Biochemist: Tyrosine stands out at this site, recurring along a helical stretch of the target, a nucleoside-diphosphate sugar epimerase from Bacillaceae.

The target sequence is MPEIKVDPDKVTPILNNLKRKTEDLETSNPNPTFSTSDLDFLIKIQSIEENYYSTLNNYKDALIKVESSVDEAVQAYVETDENLAKQIGPLPVK

The starting design, a 93-residue minibinder, is DEKLKEELEELIALFEILEKWQDFQLELLEEEGKFVKSKKSSGSGDDGPPPPDDDGKSTLEYFIPRYKKLQPWFKEAMELLRALLELFDEKDS

The predicted pose of the binder on its target:
């Protein structure tokens, strides 16, 4: 019997909330590029803006990869549980 | 299993660093926003993307509330990631 480290009843609600947070993350810059300006202030703002969206895109990419890995782990656990249920009834220890 | 746990740990550590960096970025934006707003004497915020060719005032008013919303988003996301890590890290059969 394989060692089971995943409890789908506990993992699935957390994963779904994380997926919603990931979808809510606005990673596209709606702000058009500023006209070129001699003002150091506007250059600083543009740099902060570029860093903001670059960082958010990195967050989203990392979250999507982890969410996919968790989905695979949960699916493997579900397939194992279904096979046990087909043969004999008792639940494995969680 | 072990790779997923390592990915979760690395992501949580990265988010903690980036949360602090984002707090620093918000402080920079608020400092510049005070300077711009005192010239204008306006207290009203705008909820749309800024128009092109603005002097940066609309951009500040757009991004400051976005950074403020992002702070609780980070905290909630990190709580969810830590909860997942604990579920995979609970080893005890």
């Amino acid at each position: 019997m394989p060692e089971i480290k995943v409890d789908p009843d506990k993992v699935t609600p957390i994963l779904n909330n994380l997926k919603r947070k990931t979808e809510d993350l606005e990673t596209s810059n709606p702000n058009p590029t500023f006209s070129t300006s001699d003002l150091d202030f506007l250059i600083k703002i543009q740099s902060i803006e570029e860093n903001y969206y670059s960082t958010l895109n990195n967050y989203k990419d990392a979250l999507i990869k982890v969410e996919s890995s968790v989905d695979e782990a949960v699916q493997a656990y579900v397939e194992t549980d279904e096979n046990l249920a087909k043969q004999i009834g008792p639940l494995p220890v969680k | 299993d072990e790779k997923l746990k390592e990915e979760l740990e690395e992501l949580i550590a990265l988010f903690e660093i980036l949360e602090k960096w984002q707090d620093f970025q918000l402080e920079l934006l608020e400092e510049e926003g005070k300077f711009v707003k005192s010239k204008k004497s306006s207290g009203s915020g705008d909820d749309g993307p800024p128009p092109p060719d603005d002097d940066g005032k609309s951009t500040l008013e757009y991004f400051i509330p976005r950074y403020k919303k992002l702070q609780p988003w980070f905290k909630e996301a990190m709580e969810l990631l830590r909860a997942l890590l604990e579920l995979f890290d609970e080893k005890d059969s």

What is our evidence?

Structural biologist: Every structure and binding outcome here comes from computation, with no measurement behind it. Each candidate is built on the best design so far, the baseline, and compared with it.

Biochemist: How should the binder replacement T59K rank against the start?

Structural biologist: Above it in predicted binding, so it becomes the baseline. The starting design has no reliable placement on the target, whereas the new loop lysine rests against the target's I45, plausibly through its long hydrocarbon stem. Without a trustworthy earlier pose, I can't say what the threonine contributes.

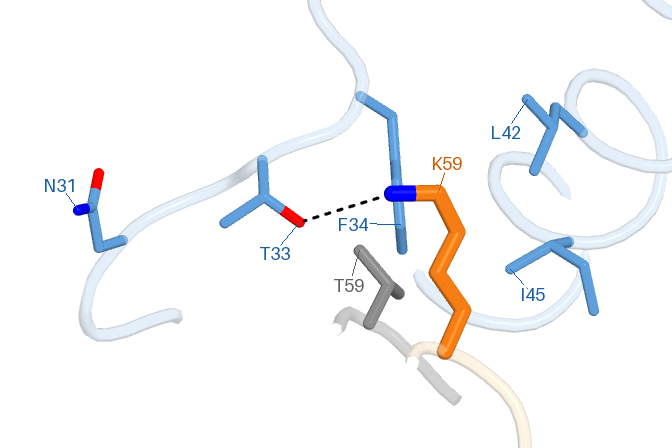
T59K near target F34, L42 and I45, with the old side chain gray, the new one orange and target residues blue. The close-ups each come from a single predicted structure, whose polar contacts are dashed; a bond that most other predictions lack is treated as absent in the text.

Biochemist: Is L11M, in the first helix, predicted to bind worse?

Structural biologist: No, the predictions are comparable, and leucine stays. It sits against the target's A62, L63 and V66, a nonpolar patch where methionine keeps A62 and V66. Elsewhere, binder Y62 gains a hydrogen bond to target Y53, while binder L8 and L81 lose target V66 and L18, respectively. These changes may offset each other.

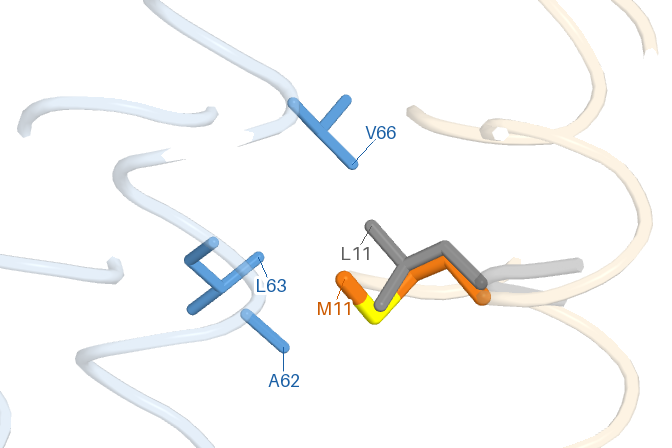
L11M beside target A62, L63 and V66.

Biochemist: Can L11I be expected to out-bind the baseline?

Structural biologist: No, it's a predicted tie, so the baseline stands. Isoleucine also keeps target A62 and V66 and loses L63, suggesting that this patch accepts similarly sized nonpolar side chains of different shapes.

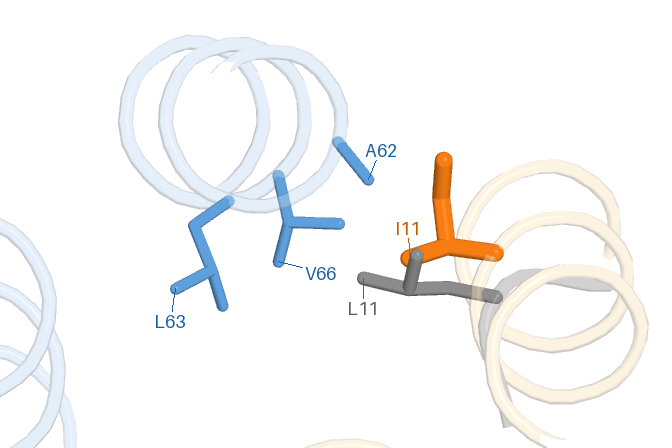
L11I beside target A62, L63 and V66.

Biochemist: What would you expect from F63N, in the second helix?

Structural biologist: Expect roughly unchanged binding, so phenylalanine remains. Its ring lies against target E49, whereas asparagine's small amide hydrogen-bonds to target Y53. Binder Q22 and Q25 gain packing on target Y52 as binder R66 loses it, and binder K59 leaves target I45. It looks like an even trade.

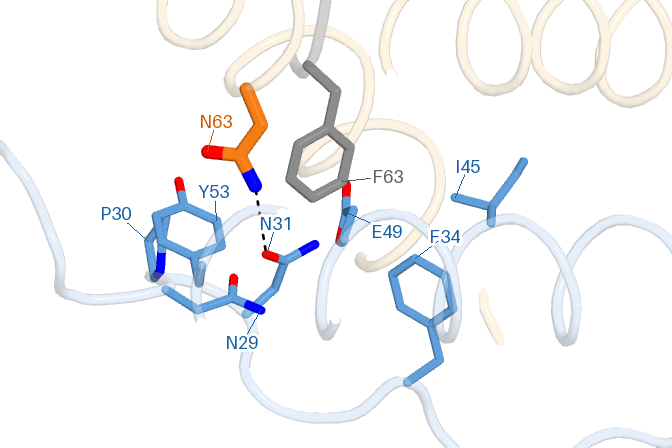
F63N among target P30, F34, E49 and Y53.

Biochemist: Is L29Y, in the first helix, modelled as a stronger binder?

Structural biologist: Yes, it's predicted to be stronger, and it is carried forward. Leucine touches target I48, while tyrosine packs against target I45 and E49 and hydrogen-bonds to E49. A ring with a hydroxyl probably suits this mix of nonpolar and acidic surface.

Shifts elsewhere may matter too. Binder L14 gains target Y59, and binder L18 trades a backbone hydrogen bond with that tyrosine for packing against target Y52 and L56. Binder E32 loses its salt bridge to target K44, and binder K59 leaves target I45.

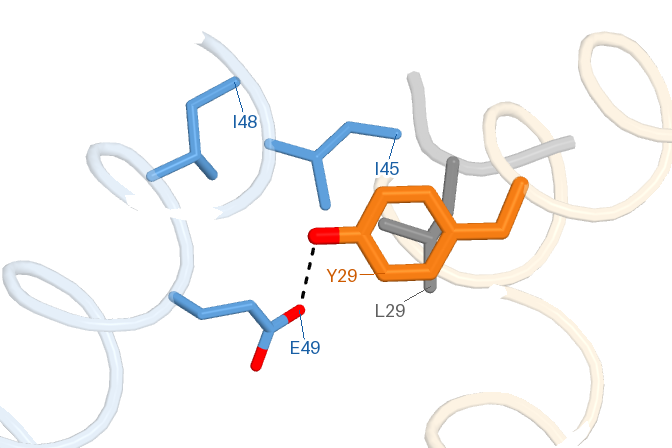
L29Y beside target I45, I48 and E49.

Biochemist: With S44P, Y67K and K91A together, is the binder expected to hold on as well?

Structural biologist: Yes, and even better by prediction, so all three enter the baseline. Loop position 44 makes no lasting target contact either way. In the second helix, Y67 hydrogen-bonds to target E49 and packs against it and target Y52, while lysine pairs its positive charge with E49 in a salt bridge. Farther along, binder K91 only grazes target E3 and K5, whereas the small alanine settles against K5 and V6. No single replacement can take the credit.

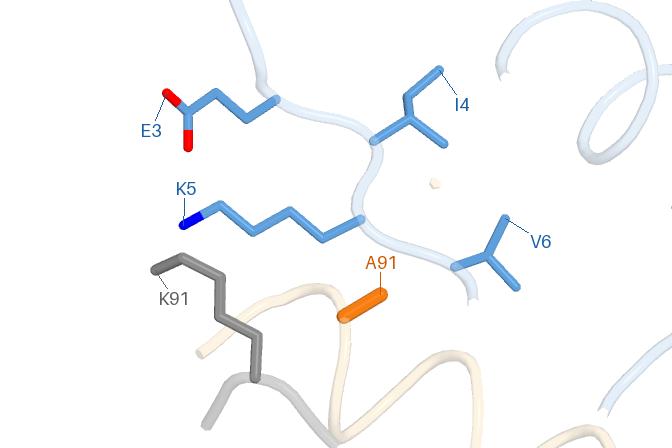
K91A near target E3, I4, K5 and V6.

Biochemist: Where does D1S, at the binder's amino terminus, rank?

Structural biologist: Above the baseline in computed binding, and it is kept. Aspartate has no persistent target partner, and serine merely brushes the target's I4. A negative charge disappears, but so faint a contact hardly explains the gain.

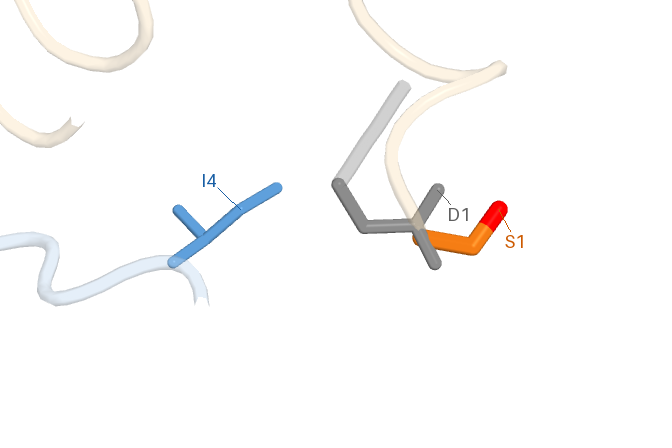
D1S near target I4.

Biochemist: Does P52E come out worse in predicted binding?

Structural biologist: No, the two are computed to be comparable, so proline stays. Neither residue at this loop position engages the target consistently, which may be why exchanging a rigid ring for a flexible acid matters little.

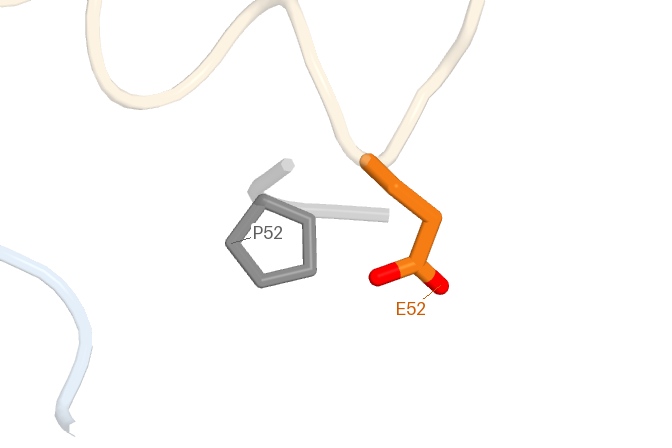
P52E, with the old binder laid onto the new pose and no target residue close enough to draw.

Biochemist: Can E32Y, in the first helix, out-bind the baseline in the predictions?

Structural biologist: Yes, it's predicted to, and it becomes the baseline. Both side chains lie against the target's F41, but an aromatic ring is plausibly a better partner for phenylalanine than a charged carboxylate. The gain comes despite binder Q25 leaving target I48 and binder R66 losing a hydrogen bond to target Y53.

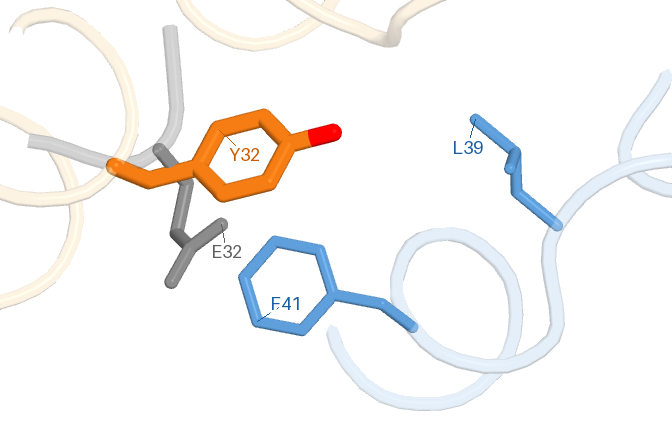
E32Y beside target L39 and F41.

Biochemist: What should I expect of L84F, in the second helix?

Structural biologist: Expect weaker binding, most likely, so leucine is retained. Leucine contacts target I14, and phenylalanine reaches target L15, L18 and V70 as well. However, binder F88 loses target A73. The bulkier ring may disturb its neighbor's fit, so touching more of the target need not help.

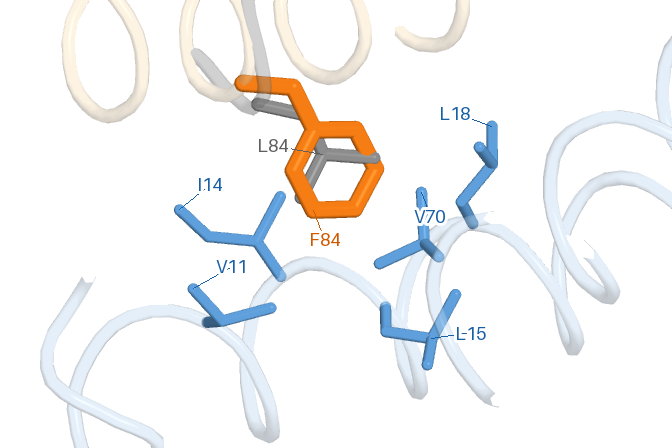
L84F among target I14, L15, L18 and V70.

Biochemist: Is E7Q predicted to be a stronger binder?

Structural biologist: No, it's expected to bind about as well, and glutamate stays. Either side chain only skims the target's V66 and S69 from the first helix, so the charge seems unimportant there.

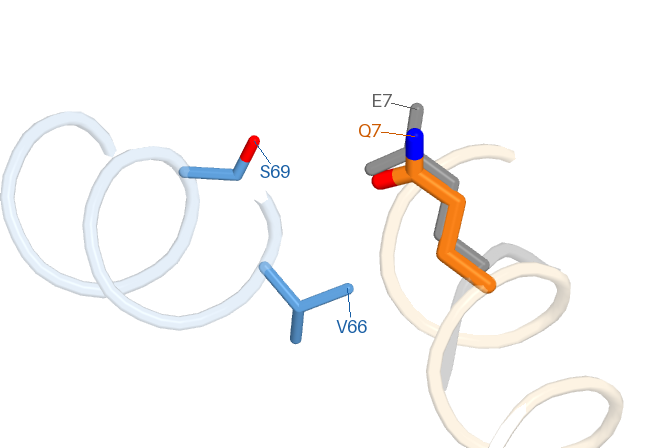
E7Q near target V66 and S69.

Biochemist: Does a candidate combining L11F, L14M, F15Y and Y62F keep its modelled grip?

Structural biologist: No, it's predicted to hold on less well, and none is adopted. In the first helix, F11 keeps target A62, L63 and V66, and M14 keeps target Y59. Binder Y15 retains target Y59 and L63, adding a hydrogen bond to Y59's backbone. In the second helix, F62 keeps target N31 and adds P30.

Elsewhere, binder L8 loses target V66, and binder L70 takes over from binder L18 against target L56. Target Y52 loses its hydrogen bond with binder Q22 but gains a backbone one with binder L18. Extra bulk may unsettle the first helix, though the responsible replacement can't be singled out.

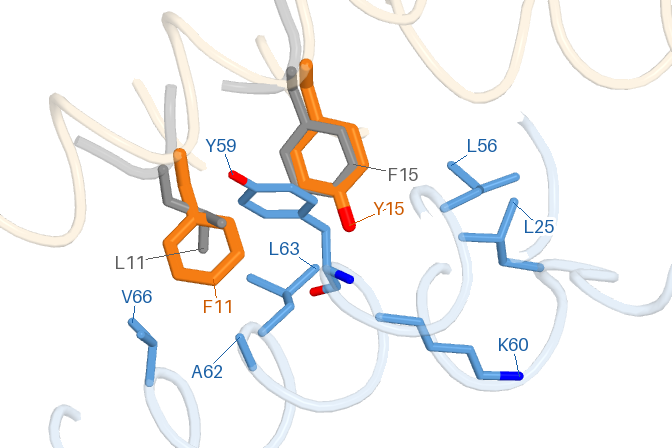
L11F and F15Y near target Y59, A62, L63 and V66.

Biochemist: How does L87D, in the second helix, rank?

Structural biologist: Below the baseline in predicted binding, so leucine stays. It lies against target K10 and V11, while aspartate keeps only V11 and forms no salt bridge with the lysine. Binder F88 also loses target A73, and binder A91 loses target V6. A short, charged side chain probably cannot sustain this nonpolar packing.

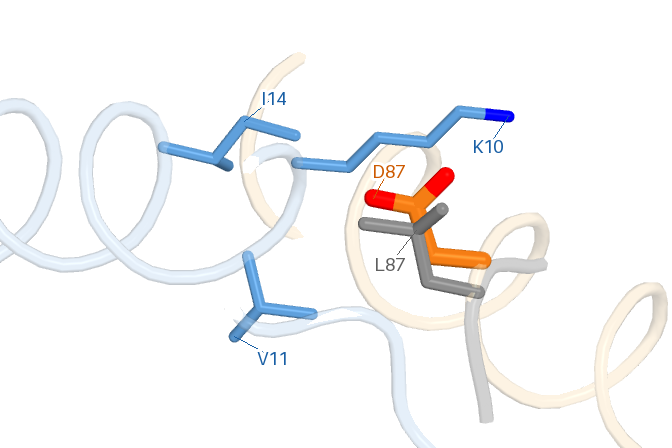
L87D beside target K10, V11 and I14.

Biochemist: On the present baseline, is L11M expected to bind worse?

Structural biologist: No, the predictions are again comparable, and leucine remains. This time methionine keeps target A62 and L63 and exchanges V66 for Y59. Binder E7 gains a hydrogen bond to target S69, and binder Q25 meets target Y52. The flexible side chain seems to find another fit with no net benefit.

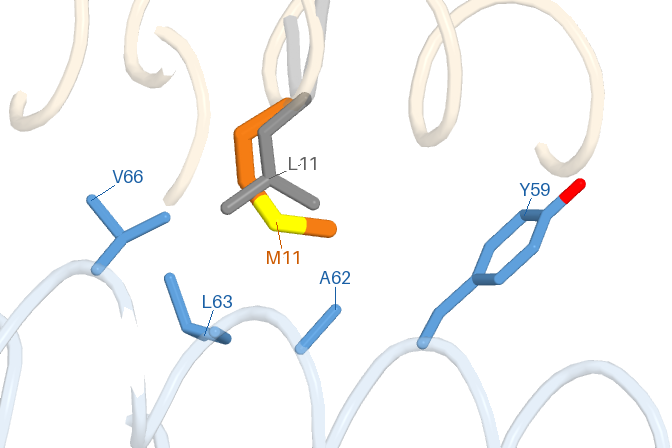
L11M among target Y59, A62, L63 and V66.

Biochemist: Can S42A, K69R, L70A and W73F together beat the baseline's predicted binding?

Structural biologist: Yes, by prediction they can, and all four are kept. Position 42, in the first helix, has no stable target contact before or after. In the second helix, K69 lacks a regular partner, but arginine forms a salt bridge with target E26. Binder L70 grazes target L25, Y52 and L56, and alanine only L25. Phenylalanine at 73 preserves tryptophan's packing against target K21, L25 and L63, but lacks the ring NH to hydrogen-bond to K21's backbone.

Binder P50 and L60 also gain target L39 and F41, respectively, and binder R66 hydrogen-bonds to target S28. Smaller side chains may let the helix settle while the charges pair, but these contributions can't be separated.

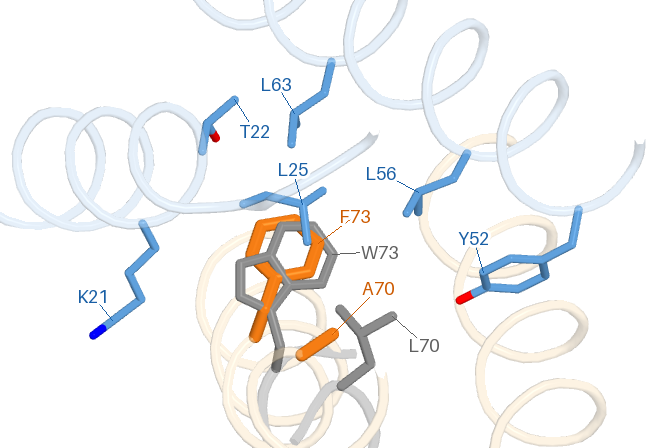
W73F and L70A near target K21, L25, Y52, L56 and L63.

Biochemist: What would you expect from E76D, also in the second helix?

Structural biologist: Expect much the same binding, so glutamate stays. Both acids rest against target K21 and form a salt bridge with it, suggesting that the flexible lysine accommodates either length.

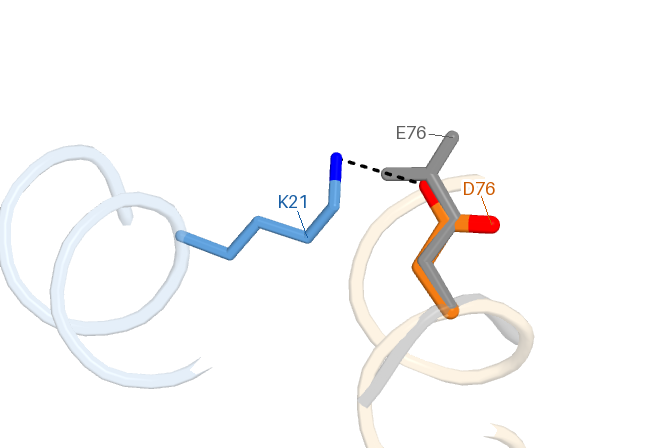
E76D beside target K21.

Biochemist: Which design is best overall?

Structural biologist: The one carrying D1S, L29Y, E32Y, S42A, S44P, T59K, Y67K, K69R, L70A, W73F and K91A. It is predicted to bind far better than the start, with a confidently modelled interface.

Its sequence is SEKLKEELEELIALFEILEKWQDFQLELYEEYGKFVKSKKSAGPGDDGPPPPDDDGKSKLEYFIPRKKRAQPFFKEAMELLRALLELFDEADS

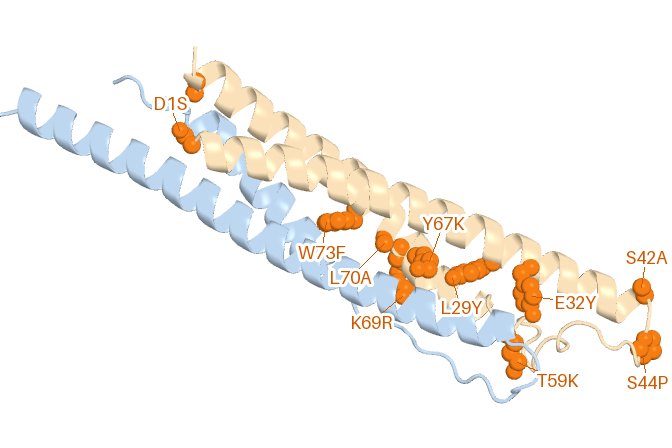
The whole final complex, with the target pale blue, the binder pale orange and side chains that differ from the start as orange spheres.

Biochemist: So what does this target want from a binder?

Structural biologist: The predictions favor a long nonpolar face across both helices. Binder L8, L11, L14, F15 and L18 cover the target helix from Y52 to V66. Binder L80, L81, L84 and L87 line the stretch from target K10 to K21, and binder F88 meets target V6, V70 and A73.

They also favor tyrosine at binder 29, against target I45 and E49, and at 32, against target F41. The loop's K59 is favored over threonine and ends up beside target F34 and L42. Complementary charges complete the interface, with binder K67 facing target E49, binder R66 and R69 facing target E26, and an acid at binder 76 facing target K21. The binder's K67, R69, A70, F73 and A91 are supported only as parts of combinations.

Binder position 11 tolerates leucine, isoleucine or methionine. The predictions argue against phenylalanine at 84, aspartate at 87 and the combined replacements at 11, 14, 15 and 62, each of which costs neighboring binder residues some of their packing.